# Fitting a nanobody to an archaeal ArsR regulator

How do you bind a surface where oily side chains sit beside charged ones? Covering the oily parts pays, but a charge stripped of water needs a new partner. That is the problem posed by our target, an ArsR family transcriptional regulator from a Candidatus Aenigmatarchaeota archaeon. Every structure and binding outcome here is computed, not measured.

The target sequence, possibly a single domain: MSWRLFVSDSDPYRKLLREYEVLVLDFFEDRRGVWVTARDVWEYVDERLGGETGFPRMVILSLLKRLVEAGIIENRKEERAGRVYSYYLMPRT

The starting nanobody: EVQLVESGGGLVQAGGSLRLFCAASGFTLSNSDVAWLRQAPGKRREWVALIFSDGDTDYADSVKDRFTISRDNAKNTVSLQMNSLKPEDTAIYFCARLDSNFDILWGQGTQVTVSS

Predicted structure:
């Protein structure tokens, strides 16, 4: 909610930011109750926005962190084979 | 007035190390997410590493365990320690800052060339 206040239509980049926000939220709404990775989210957005540069990945990671801080999604870290993986969940309710 | 400046790039042999610096002037980096990205000739710009404002970090799989991103709030810089360099790491490296309003500021880039 609060992070939408920084998105403006006066700048082509800010229009793209709004599209990322919408796509990220749509991704989670369609997958409530399913644990997903940042890579799952990024691939969903990248496929729909025509293969943007690696710059959108930084934005996606920051958006996910903001959504966790706002309590909209949950974050869990798991370690497997010496690697740490982050998973995200939008609760069903 | 407000800018990011990368430094520390250069020519290095495979297996060597370099440390890149991203210095901010006109604003404070401590409350921003900062990333390193790179672009090799003929390739898309790709994400390399990210440090969040709270100090949490994340890395692309291709550089995990070889590169370390860190923040120095006293010097208002973010750095990228690059170890075990490979010819495939040859690229222009950019730093970028994402502030609390999701405004992005780019540096001009620094060239890293890894010879075999």

Numbering is sequential along each chain, not an antibody scheme. Mutations are always in the binder, and each candidate builds on the best design so far. At the outset, the nanobody has no reliably predicted position on the target.

## S53D/D103N/I104P

Q: Does predicted binding rise after S53D/D103N/I104P?

A: Yes, it rises, and all three mutations are carried forward. A defined complex appears. In CDR2, Asp53 forms a salt bridge with the target's Arg66, though it also lies near the like-charged Glu69. In CDR3, Asn103 hydrogen-bonds to the target's Arg14, while Pro104 rests against the target's Tyr13 and Phe55. Proline may also stiffen the loop, but no single mutation can take the credit.

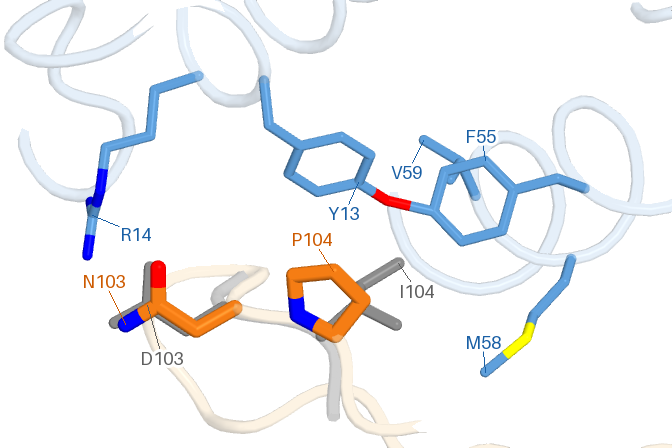
I104P and D103N near the target's Tyr13, Arg14 and Phe55, with old side chains gray, new ones orange and target residues blue. Each close-up shows one of several predicted models, with close polar atoms joined by dashes; the description keeps to bonds found in a majority of the models.

## D33P/N101D/P104I

Q: Is D33P/N101D/P104I expected to favour binding or disfavour it?

A: To disfavour it, and the complex becomes uncertain. Proline cannot reproduce the hydrogen bond and salt bridge that Asp33, in CDR1, makes with the target's Ser62 and Arg66. Reverting Pro104 removes the ring that lay against the target's aromatics. Asn101 only grazed the target, so its replacement's role is unclear.

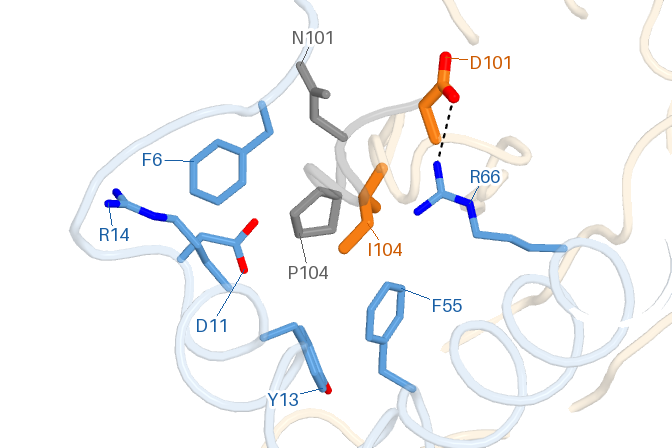
P104I and N101D near the target's Phe6, Tyr13, Arg14 and Phe55.

## F102Y

Q: Does F102Y improve predicted recognition of the target?

A: No, recognition worsens sharply, leaving no dependable binding geometry. Phe102, in CDR3, nestles against the target's Phe6, Ser62 and Leu63. Tyrosine adds only a hydroxyl, so this largely oily pocket probably lacks either room or a hydrogen-bond partner for it.

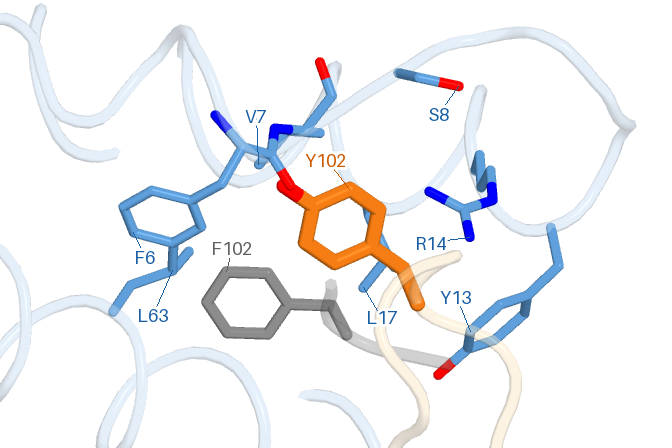
F102Y overlaid on the earlier pose, near the target's Phe6, Leu17 and Leu63.

## D33Q/L98M

Q: How does D33Q/L98M rate for predicted binding?

A: Harmful, most likely, and the model cannot place the binder reliably. Glutamine lacks the charge Asp33 offered the target's Arg66. In CDR3, Leu98 sat against the target's Phe55, Met58 and Val59, which floppier methionine may fit less well. Either change could be responsible.

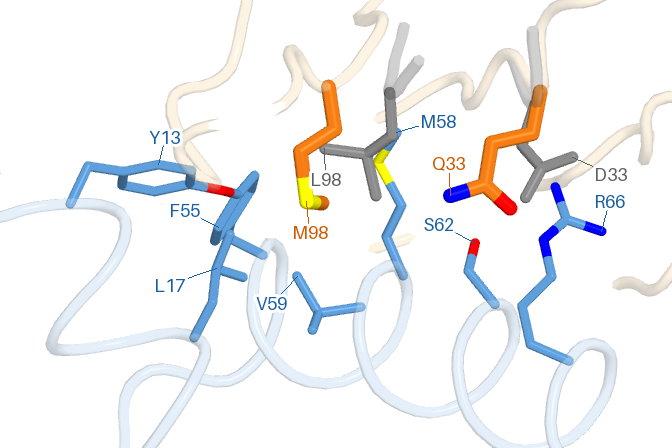
L98M and D33Q overlaid on the earlier pose, near the target's Phe55, Met58, Val59 and Arg66.

## D33Y/F52W

Q: How does D33Y/F52W compare with the best design so far in predicted affinity?

A: It falls far short, with no convincing complex. Asp33 again gives up its charge, this time for a bulky ring. Phe52, in CDR2, lay against the target's Leu61 and Lys65, and tryptophan demands more space there. Crowding is plausible, but unproven.

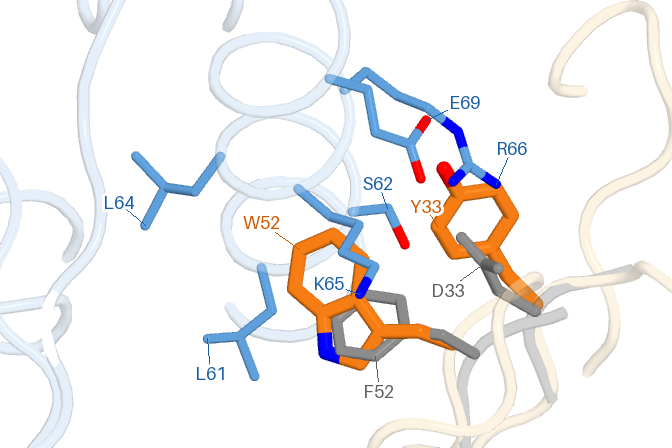
F52W and D33Y overlaid on the earlier pose, near the target's Leu61, Lys65 and Arg66.

## F52M/A96R/F102Y

Q: Would F52M/A96R/F102Y leave modelled binding unaffected?

A: No, binding would drop steeply, and the docking becomes unreliable. Position 52 loses its ring, and a long, charged arginine replaces Ala96, a CDR3 residue touching the target's Met58. F102Y was already very costly alone, so we learn little about the other two.

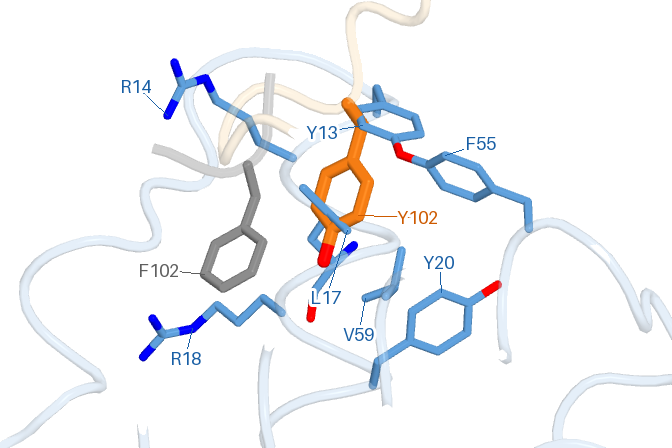
F102Y overlaid on the earlier pose, near the target's Tyr13, Arg14 and Leu17.

## D58E/N101S

Q: Does computed binding rise after D58E/N101S?

A: Yes, substantially, and both mutations stay. Asp58, in CDR2, only brushed the target's Leu61. Glutamate, one carbon longer, packs against it and reaches the target's strands, forming a salt bridge with Lys77 and a hydrogen bond with Ser86. Ser101 turns a glancing contact into a backbone hydrogen bond with the target's Arg14.

The framework engages too: Arg45 and Trp47 make backbone hydrogen bonds with the target's Thr53, and Trp47 meets the target's Trp42. Extra reach is an attractive explanation, though both mutations may contribute.

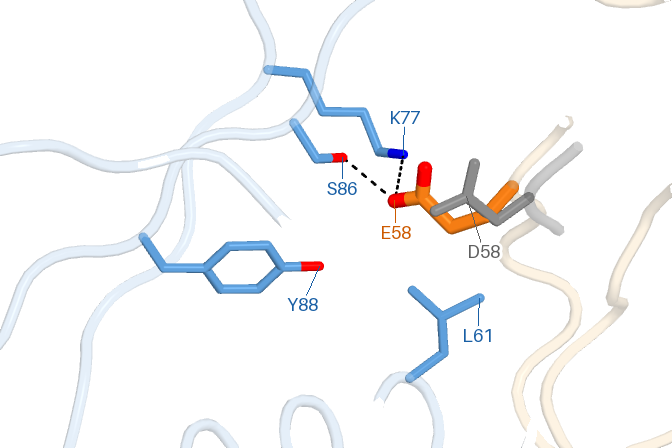
D58E beside the target's Leu61, Lys77, Ser86 and Tyr88.

## F102R

Q: In the model, does F102R favour binding or disfavour it?

A: It strongly disfavours it. Phe102 now sits among the target's Phe6, Leu17, Val59, Ser62, Leu63 and Arg66, with a backbone hydrogen bond to Tyr13. Arginine keeps only a faint touch on that tyrosine, and despite some new packing elsewhere, the binder's Leu50 and Glu58 also lose contacts. A positive charge seems ill suited to an oily pocket edged by arginine.

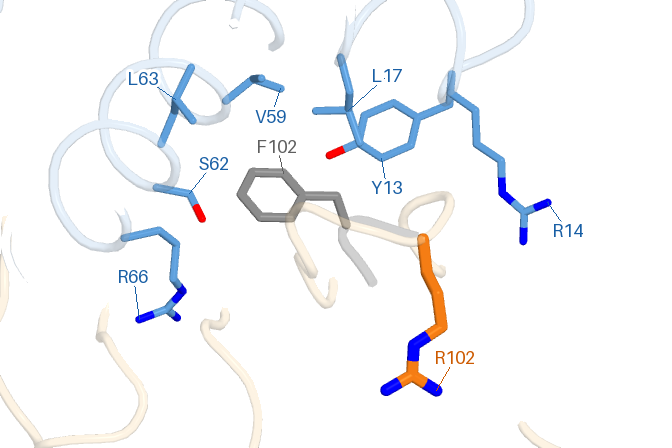
F102R among the target's Tyr13, Leu17, Val59, Leu63 and Arg66.

## L50M/D54I

Q: Is L50M/D54I predicted to improve recognition?

A: No, recognition worsens. In CDR2, Met50 keeps leucine's contacts with the target's Met58 and Leu61 and adds Ser62. But Ile54 finds no lasting partner, whereas Asp54 paired with the target's Lys65. The binder's Asp33 and Asp53 switch from the target's Arg66 to that lysine, suggesting that losing one acid may reshuffle its neighbours.

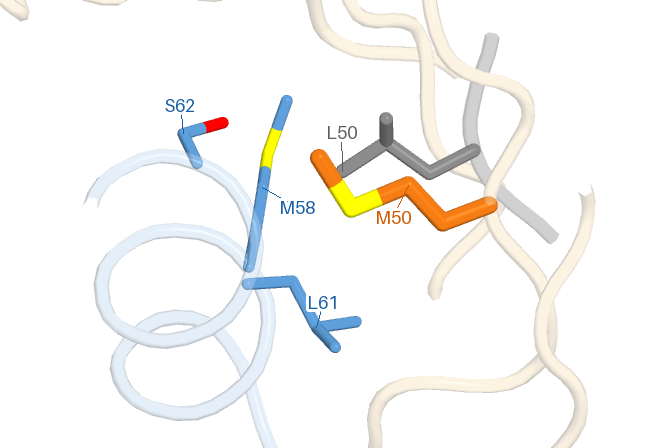
L50M beside the target's Met58, Leu61 and Ser62.

## E58Y/S101Y

Q: How should we rate E58Y/S101Y for expected binding?

A: Very harmful, most likely; no trustworthy complex emerges. Tyrosine cannot replace Glu58's salt bridge with the target's Lys77. A large ring at 101 may also disturb the backbone hydrogen bond to the target's Arg14. The two effects cannot be separated.

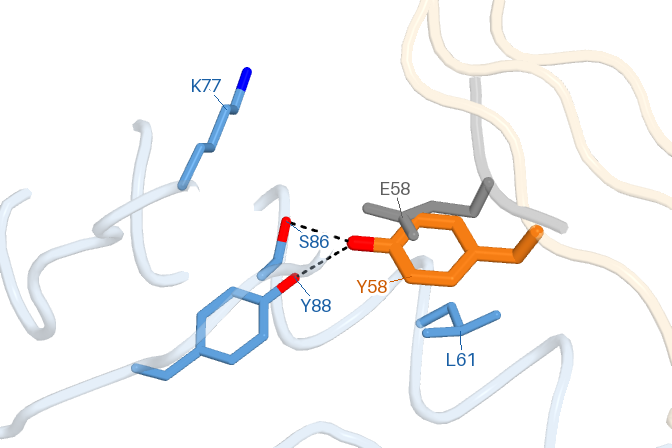
E58Y near the target's Leu61, Lys77 and Ser86.

## L50F

Q: How does L50F compare with the best design so far in modelled affinity?

A: It falls short. Phenylalanine touches the target's Met58 and Leu61 just as leucine does, but the binder's Asp53, Asp56 and Glu58 lose salt bridges to the target's Arg66, Lys65 and Lys77, respectively. The bigger ring perhaps nudges CDR2 out of alignment.

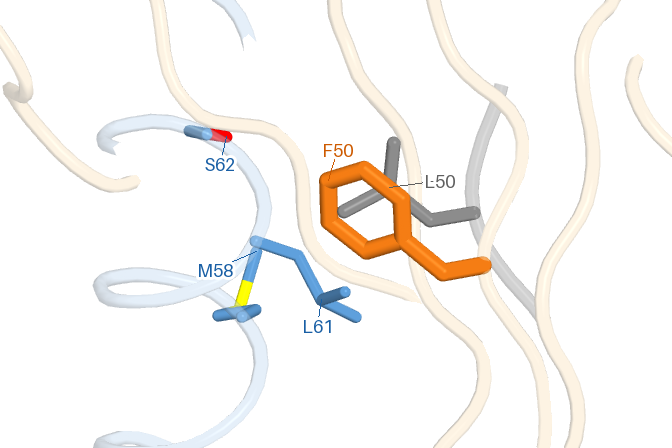
L50F beside the target's Met58, Leu61 and Ser62.

## L50I/N103G

Q: Is it true that L50I/N103G leaves predicted binding unchanged?

A: No, it drops markedly. Isoleucine, branching closer to the backbone, keeps the target's Leu61 but loses Met58. Glycine gives up Asn103's hydrogen bond to the target's Arg14. The binder's Pro104 and Trp106 pick up that methionine, but framework hydrogen bonds from Arg44 and Trp47 disappear.

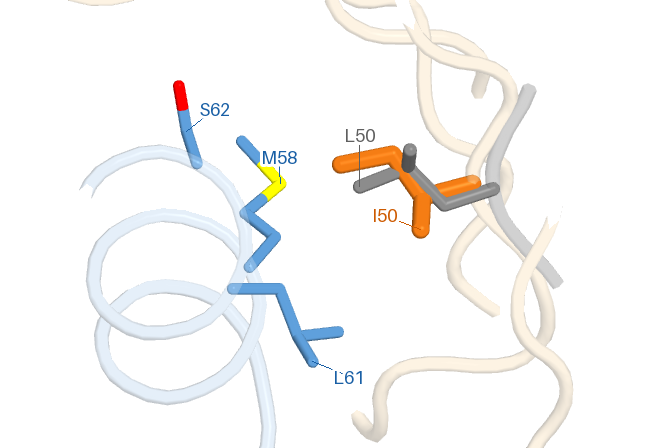
L50I beside the target's Met58, Leu61 and Ser62.

## D56Q/R97I/L98W

Q: Does expected binding rise after D56Q/R97I/L98W?

A: No, it falls a long way, and the binder's placement becomes doubtful. Glutamine neutralises Asp56, which bridged the target's Lys65 and Lys77. Tryptophan may overfill Leu98's place against the target's Phe55, Met58 and Val59. Arg97 scarcely met the target, so contacts say little about its replacement.

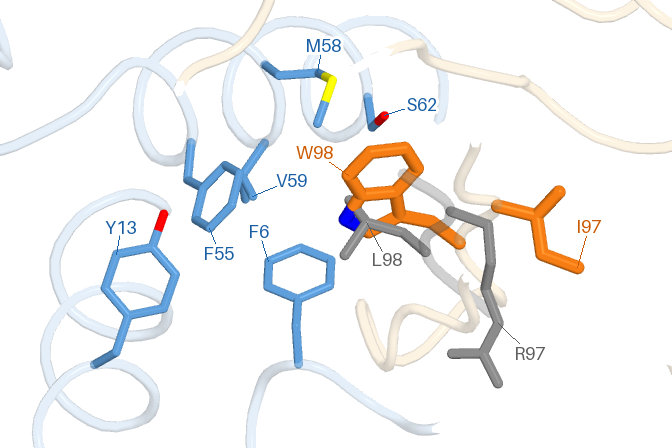
L98W and R97I near the target's Phe55, Met58 and Val59.

## L98A/F102S

Q: Do the predictions favour or disfavour L98A/F102S for binding?

A: They heavily disfavour it, and settle on no clear complex. Both mutations shrink hydrophobic CDR3 side chains. Alanine probably cannot span the target's Phe55, Met58 and Val59, while small, polar serine would leave Phe102's pocket mostly empty.

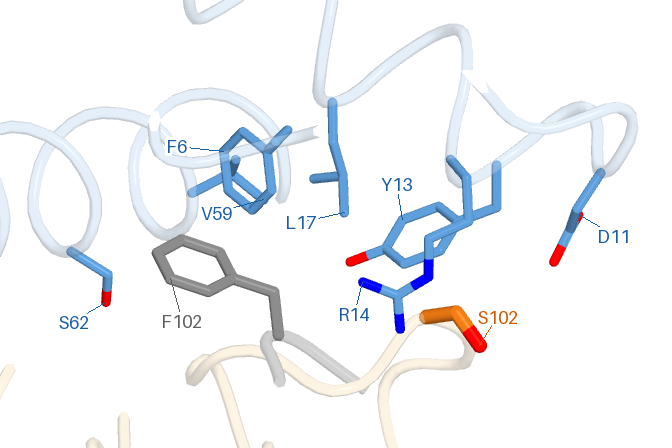
F102S overlaid on the earlier pose, near the target's Phe6, Leu17 and Val59.

## F52D/N103E

Q: Does F52D/N103E confer better modelled recognition?

A: No, recognition is much worse, and the binder shifts position. Asp52 hardly reaches the target's Leu61, where phenylalanine covered both it and Lys65. Glu103 gains a salt bridge with the target's Arg14, and others form elsewhere, but the binder's Asp33 loses the target's Ser62 and Arg66. New charge pairs apparently do not make up for the lost fit.

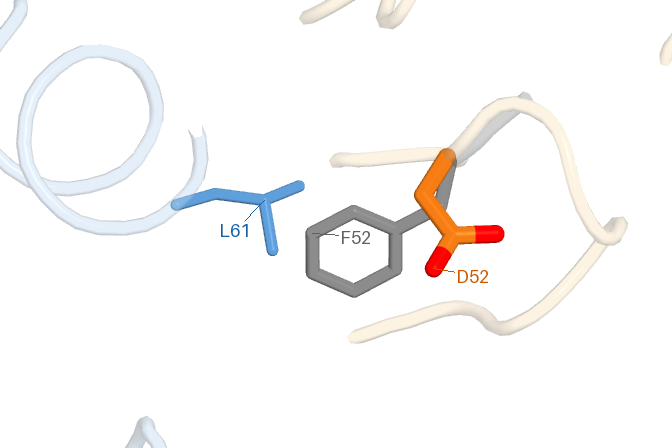
F52D beside the target's Leu61, with the old binder overlaid on the new pose.

## E58I/L98Y

Q: What is the predicted verdict on E58I/L98Y?

A: Severely harmful, most likely, with no credible docking. Isoleucine can make neither of Glu58's polar links to the target's Lys77 and Ser86. Tyrosine brings bulk and a hydroxyl to the oily patch under Leu98. Either could explain the loss.

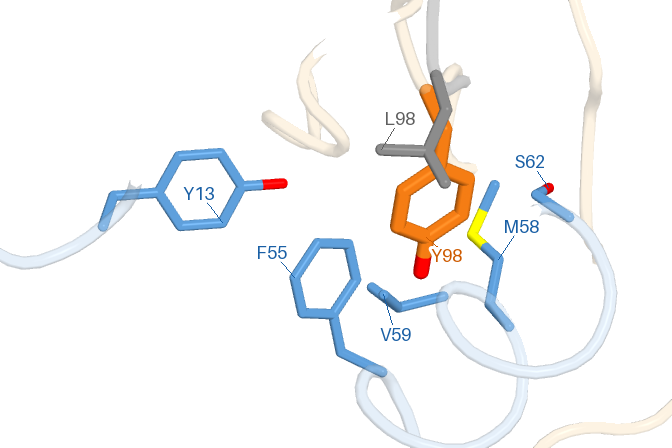
L98Y overlaid on the earlier pose, near the target's Phe55, Met58 and Val59.

## A96V

Q: How does A96V compare with the best design so far in computed affinity?

A: It outperforms it and is carried forward. Alanine touched only the target's Met58; valine also reaches Phe55, and the framework's Leu37 now packs against that ring too. Two added methyl groups seem to fill spare space without introducing a charge.

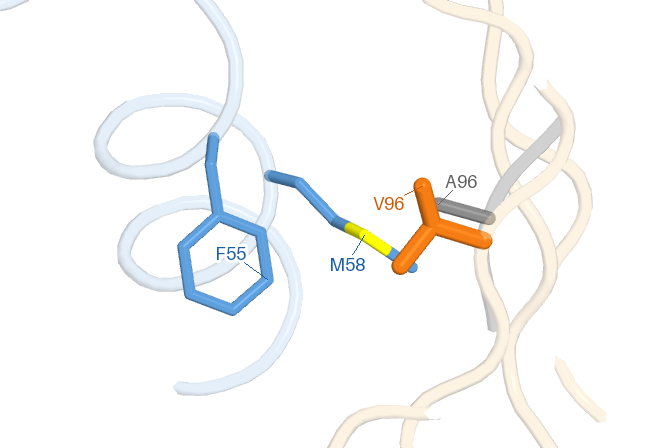
A96V beside the target's Phe55 and Met58.

## D33T/F102L

Q: Would D33T/F102L leave expected binding unaffected?

A: No, it would drop sharply. Thr33 only skims the target's Ser62 and loses the salt bridge to Arg66, as does the binder's Asp53. Leu102 keeps the backbone hydrogen bond and some packing, but no longer contacts the target's Leu5, Phe6, Val59 or Ser62. Being oily may not suffice here, though the mutations share the blame.

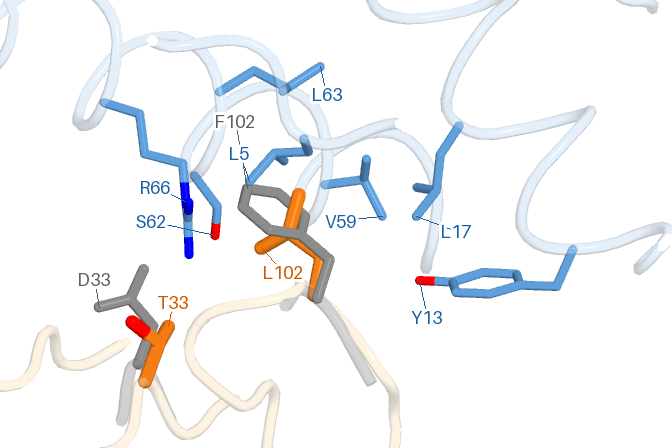
F102L and D33T near the target's Leu5, Val59, Ser62 and Arg66.

## What this target wants

The best design overall carries S53D/D58E/A96V/N101S/D103N/I104P. It has a confidently modelled interface and is predicted to bind far better than the start.

Its sequence: EVQLVESGGGLVQAGGSLRLFCAASGFTLSNSDVAWLRQAPGKRREWVALIFDDGDTEYADSVKDRFTISRDNAKNTVSLQMNSLKPEDTAIYFCVRLDSSFNPLWGQGTQVTVSS

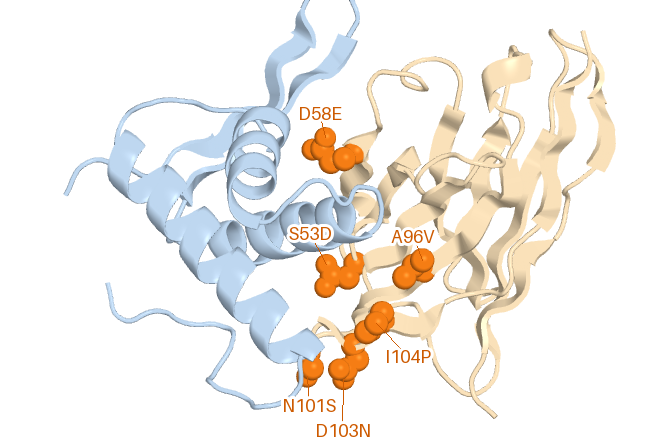
The final complex, with the target pale blue, the binder pale orange and side chains that differ from the start as orange spheres.

The predictions favour a closely fitted hydrophobic centre. Phe102 fills the pocket around the target's Phe6, Leu17 and Leu63. Val96, Leu98 and Pro104 cover the patch around the target's Phe55, while Leu50 and Phe52 rest on the target's Leu61.

Around that centre, they favour acids. Asp33 and Asp53 face the target's Arg66, Asp54 and Asp56 its Lys65, and the longer Glu58 its Lys77. Modest polar side chains at 101 and 103 suit the approach to the target's Arg14. The framework contributes too, with Trp47 packing against the target and Asp61 and Asp65 pairing with its Arg39 and Arg83.

The clearest changes to avoid are a hydroxyl or positive charge at 102 and an aromatic ring at 50. Removing the acids at 33, 54, 56 or 58, or replacing Phe52 or Leu98, also looks unfavourable, although those changes only appear in combinations. The one enlargement that improves predicted binding on its own is small: alanine to valine at 96.